The target was a winged helix-turn-helix domain-containing protein from Methanosarcina sp. Z-7115.

Target sequence: MDMEDLNSKIGKTSRALYQKLEEGESALNRIISEKFSEGSSMDTEDLNLKIGEAAGVLYRRLEKGECTLSQIKNYLAENGFDASIAIMAIGWLAREDKIHAYKASNIWLLKLN

Starting minibinder, 73 residues: SDIEKEVLFIMGKMMLQAAMLIENGKPEEGLRLFEEMADELIEMIKDDPEFAKEIEEFLEDLLEELEERAKEQ

However plausible, the structures and binding effects described here were predicted, not measured.

As a variant of the starting design, the first parent, K13M was predicted to be a far weaker binder. In helix 1, binder K13 had rested against target L21 and M88 and formed a salt bridge with target E25. Methionine removed the charge, which may have mattered, but the candidate could not be placed reliably on the target.

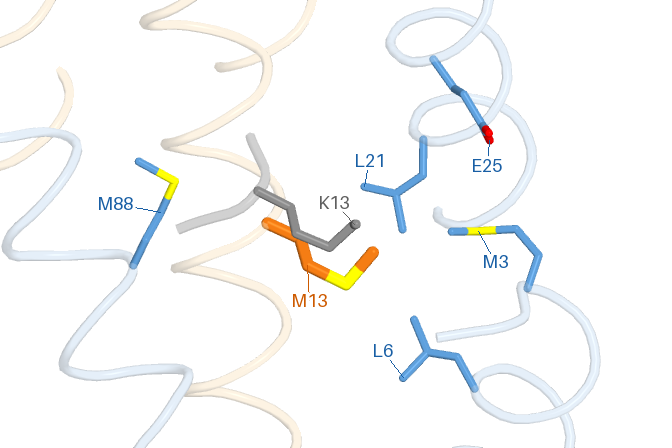
K13M, with the old side chain gray, the new one orange, and target residues including L21, E25 and M88 blue. Here and below, any dashes link polar atoms that lie close in one sampled model; the description keeps to bonds found in a majority of the models.

M37A pushed predicted binding upward. In helix 2, binder M37 had lain against target L17, K20 and L21, whereas alanine only grazed L17 and K20. Elsewhere, binder M11 reached target L69 and binder L33 reached target E23, so removing bulk perhaps let the helices settle better. This candidate became the parent.

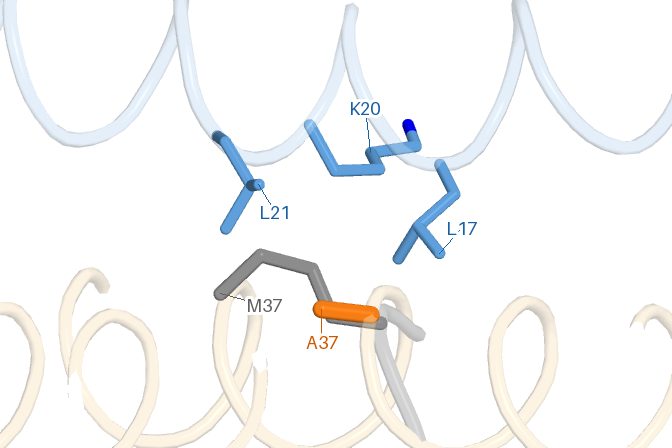
M37A beside target L17, K20 and L21.

With L21A, the binder was expected to rank far below the parent. Binder L21, in helix 1, had nestled against target A27 and L28, but alanine merely brushed target L28 and I31. Here the larger hydrophobic side chain seemed to fill useful space, and leucine stayed.

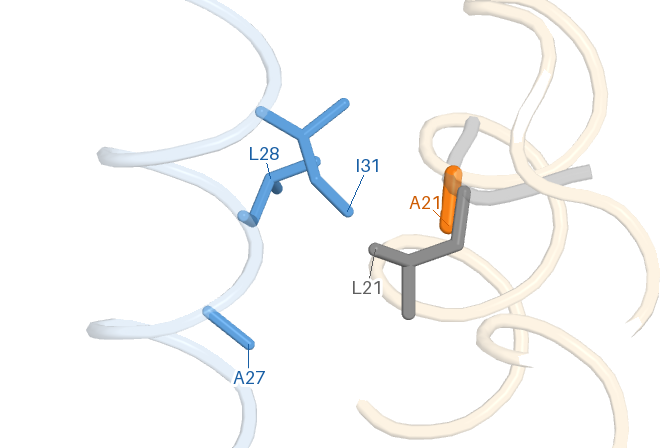
L21A beside target A27, L28 and I31.

The computed outcome of L8I was a large loss of binding. Binder L8, in helix 1, had sat among target I90, A94 and L110, while isoleucine met target W108 instead. Isoleucine has leucine's size but branches nearer the backbone, so shape probably mattered in this hydrophobic patch. The mutation was dropped.

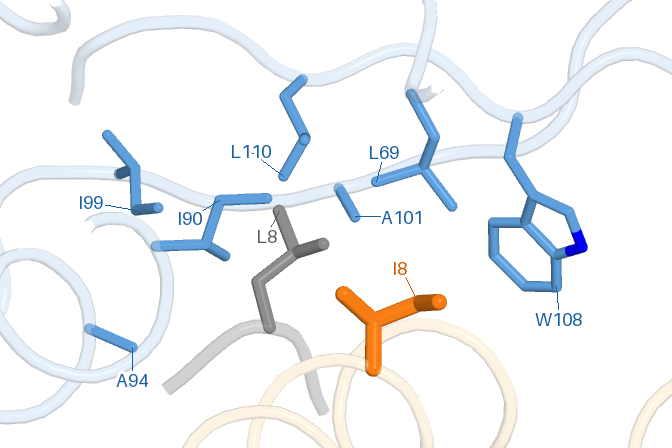
L8I among target residues including I90, A94, W108 and L110.

As a variant of the parent, M11G with E54K was modelled as a far weaker binder. Binder M11 in helix 1 had touched target L69, and binder E54 in helix 3 had touched target W108. No dependable bound arrangement emerged. Glycine can destabilize a helix and lysine reversed a charge, but neither could be blamed alone. Both were discarded.

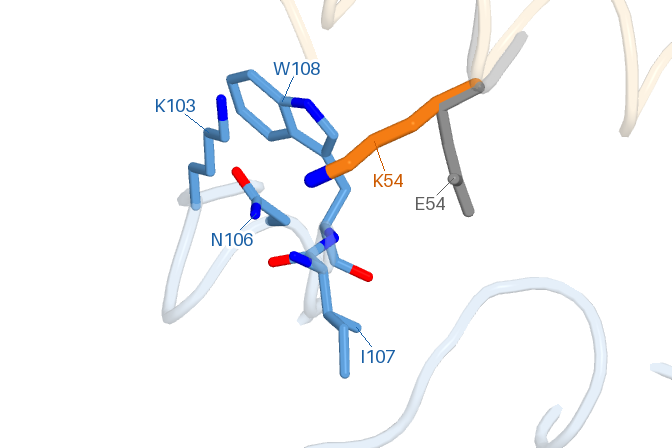
E54K, laid onto the parent's pose, near target K103, N106, I107 and W108.

R69I pushed predicted binding sharply downward and was not kept. Binder R69, in helix 3, had formed a salt bridge with target D82, whereas isoleucine found no lasting partner. Losing that charge pair was a plausible cause, although helix 1 contacts also changed, with binder L8 leaving target A94.

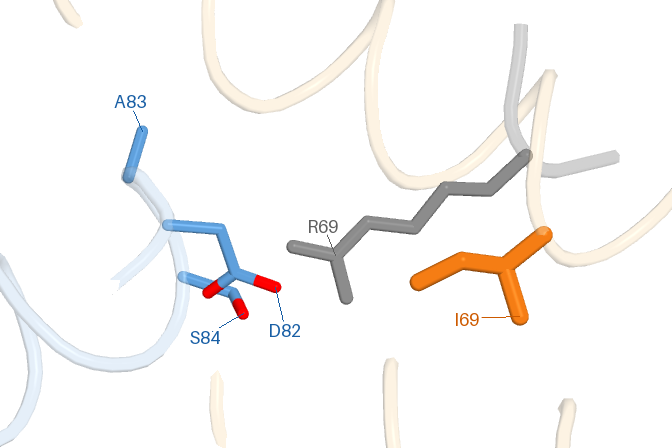
R69I near target D82, A83 and S84.

With R69W, the binder was predicted to rank far below the parent. Tryptophan leaned on target S84 but could not replace the salt bridge to target D82, and binder L8 lost target I90, A94 and L110. Both hydrophobic replacements thus suggested that the charge helped seat this parent. Arginine remained.

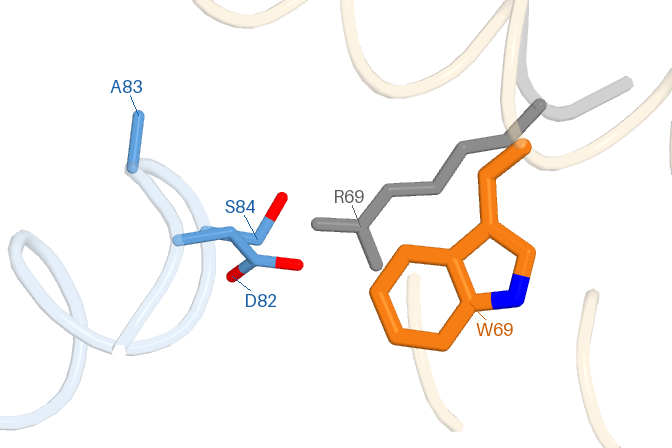
R69W near target D82, A83 and S84.

The modelled outcome of M44Y was a loss of binding. Binder M44, in helix 2, had touched target L17. Tyrosine kept that contact and added target S14, but binder M11 lost target L69. The rigid ring may have fitted less easily than flexible methionine, which was retained.

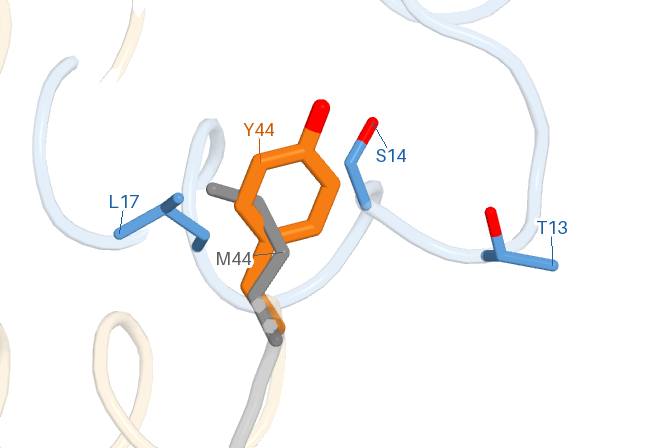
M44Y beside target T13, S14 and L17.

The candidate combining K5E and L33E was a far weaker predicted binder than the parent. Binder K5 in helix 1 had made a salt bridge with target D97, and binder L33 in helix 2 had rested on target E23. Each mutation put an acid near an acid, suggesting repulsion, but the candidate's placement was uncertain and their effects were inseparable. Neither was kept.

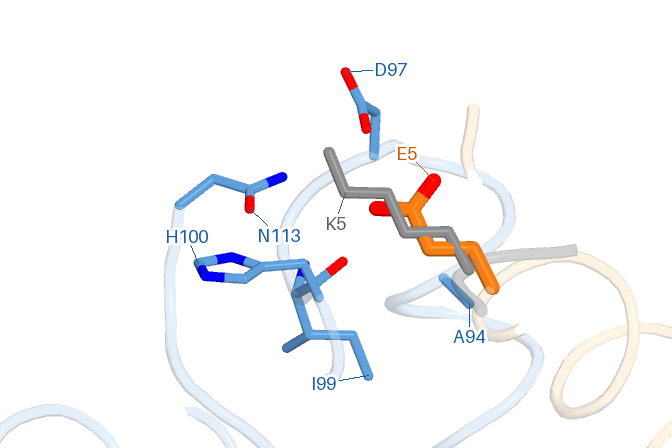
K5E near target residues including A94, D97 and I99.

M15T moved computed binding upward. In helix 1, binder M15 had contacted target A83, S84 and I87; threonine kept S84 and I87 and exchanged A83 for target M88. Binder S1 also gained a backbone hydrogen bond with target A101, while contacts around binder L8 and F9 rearranged. The shorter side chain possibly allowed better seating. This candidate, also carrying M37A, became the parent.

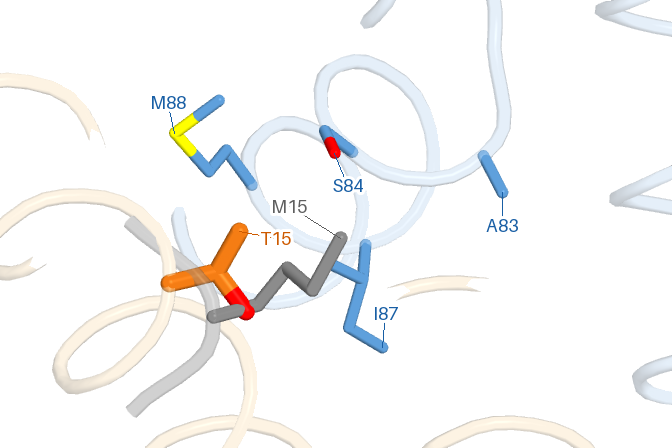
M15T beside target A83, S84, I87 and M88.

With K13R, the binder was expected to rank alongside the parent. Both side chains lay against target L21. Set beside K13M, tried on an earlier parent, this suggested that the position favored a long, positively charged residue. The parent kept its lysine.

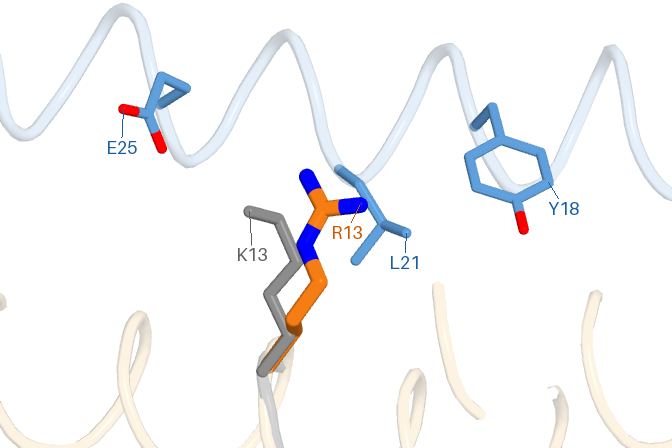
K13R near target Y18, L21 and E25.

The predicted outcome of E65R with L66T, both in helix 3, was a large loss of binding. Binder E65 had hydrogen-bonded to target A83 and S84 despite lying near the like charge of target D82. Arginine traded those bonds for a salt bridge with D82, and threonine lost binder L66's faint contact with target S84. The binder also shifted, losing its backbone bond to target A101. A favorable charge pair was apparently not enough, and both mutations were dropped.

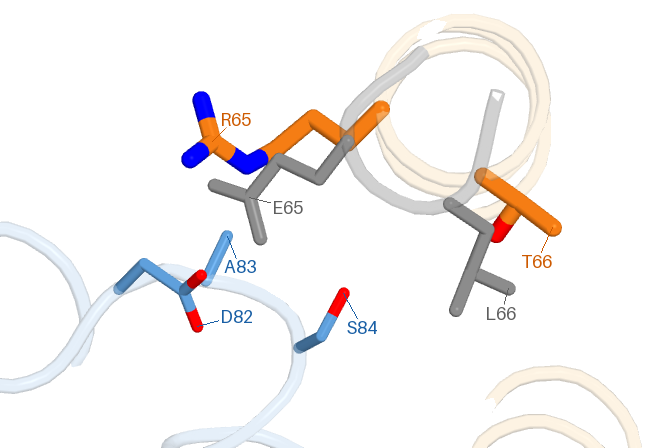
E65R and L66T near target D82, A83 and S84.

As a variant of the parent, E54A was computed to be a far weaker binder. Binder E54 had only skimmed target L69, S70 and W108, and alanine settled against W108, so local contacts did not explain the loss. Farther away, binder K13 left target L21 and binder N24 lost its hydrogen bond to the backbone of target D43. Glutamate stayed.

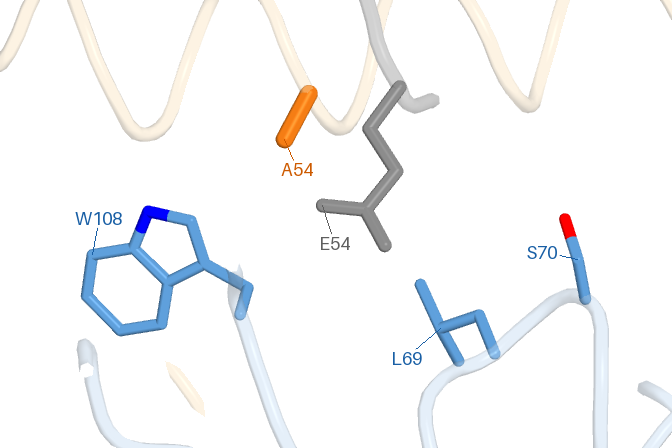
E54A near target L69, S70 and W108.

Together, L62I and E65V pushed predicted binding upward. In helix 3, binder I62 kept leucine's contacts with target A83, S84 and I87. Binder V65 gave up glutamate's hydrogen bonds but lay against target D82 and S84 without a negative charge. Relief of repulsion may have helped, as may new contacts from binder I3 and E4, though neither mutation was tested alone. Both entered the new parent.

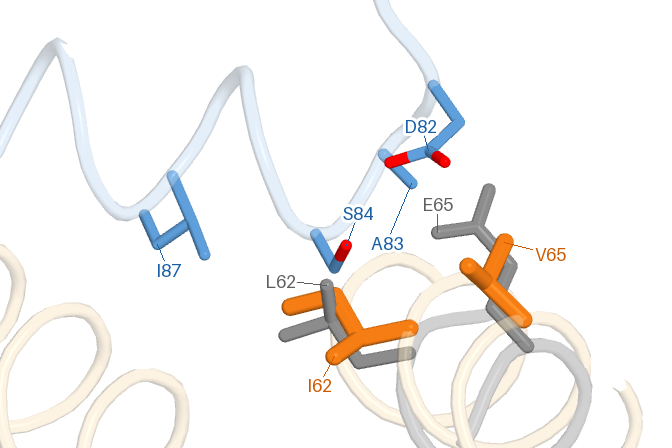
L62I and E65V beside target D82, A83, S84 and I87.

With E43K, the binder was predicted to rank level with the parent. Binder E43, in helix 2, had scarcely reached target K12, and lysine held no consistent contact. The position seemed too peripheral for its charge to matter, and the parent was unchanged.

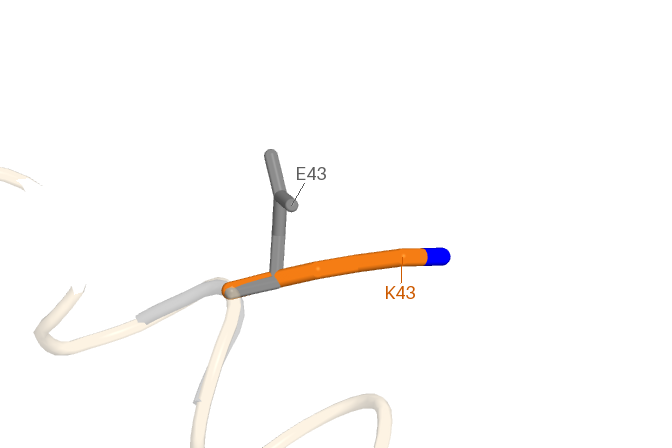
E43K, with no target residue close enough to draw.

The computed outcome of M20L was no real change in binding. Binder M20, in helix 1, had contacted target L28, M42 and T44; leucine exchanged M42 for target L47. One hydrophobic side chain apparently stood in for the other, and methionine stayed.

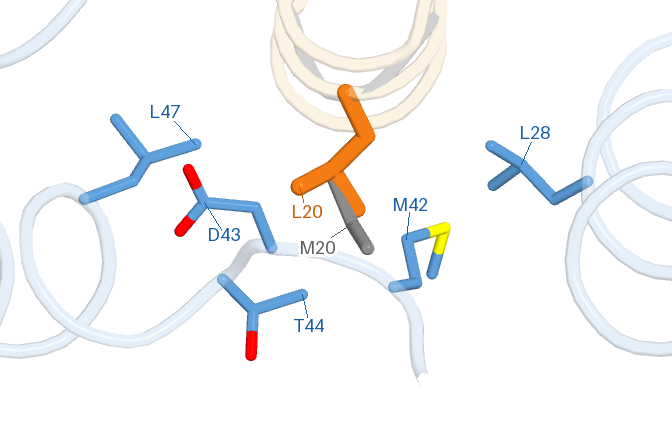
M20L among target L28, M42, D43, T44 and L47.

Compared with the parent, A37R was a far weaker predicted binder. Where binder A37 had lightly touched target L17 and K20, arginine pressed a positive charge against K20, and binder E6 lost its hydrogen bond to target Y18. Since alanine had also beaten methionine, bulk seemed unwelcome here, with repulsion a likely added cost. Alanine remained.

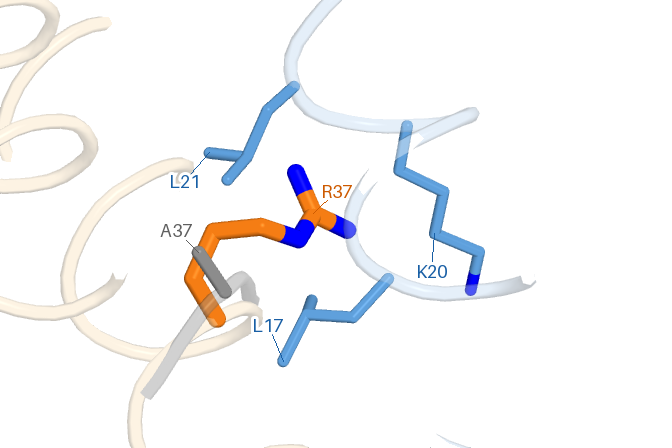
A37R beside target L17, K20 and L21.

Basically, L16Y left predicted binding where it was. Binder L16, in helix 1, had rested on target L47 and M88. Tyrosine kept both, reached target I51 and hydrogen-bonded to target N48. The added contacts brought no clear benefit, perhaps because burying a hydroxyl costs its bonds to water, and the mutation was not adopted.

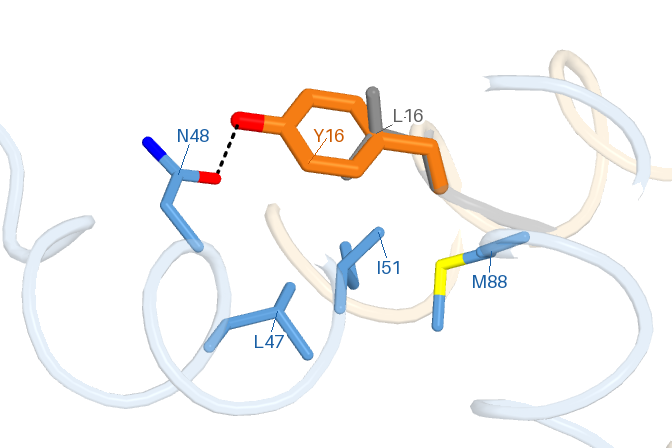
L16Y among target L47, N48, I51 and M88.

The best design carried M15T, M37A, L62I and E65V, and was predicted to bind far better than the starting design.

Final sequence: SDIEKEVLFIMGKMTLQAAMLIENGKPEEGLRLFEEAADELIEMIKDDPEFAKEIEEFLEDILEVLEERAKEQ

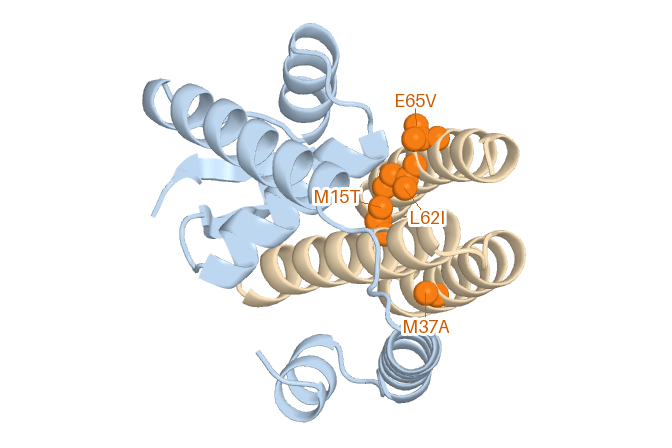
The whole final complex, with the target pale blue, the binder pale orange and the side chains that differ from the start as orange spheres.

The predictions favored an interface centered on binder helix 1, with leucine at position 8 against target I90 and L110, and leucine at 21 against target A27 and L28. Compact threonine suited binder position 15, and lysine or arginine suited 13, near target E25. Binder position 16 accepted leucine or tyrosine, and 20 accepted methionine or leucine.

On the flanking helices, they favored alanine at binder position 37, facing target L17 and K20, methionine over tyrosine at 44, and glutamate over alanine at 54. Binder I62 and V65 were favored as a pair along the target's D82 to I87 stretch. Arginine beat hydrophobic residues at binder position 69, although its salt bridge was absent from the final interface.

They argued against bulk at binder position 37, especially with positive charge, and against isoleucine at 8, methionine at 13 or trimming 21. Acids at binder positions 5 and 33, opposite target D97 and E23, were disfavored as a pair, as were M11G with E54K and E65R with L66T. Overall, predicted binding seemed to depend more on how the whole binder sat than on extra contacts made by any one side chain.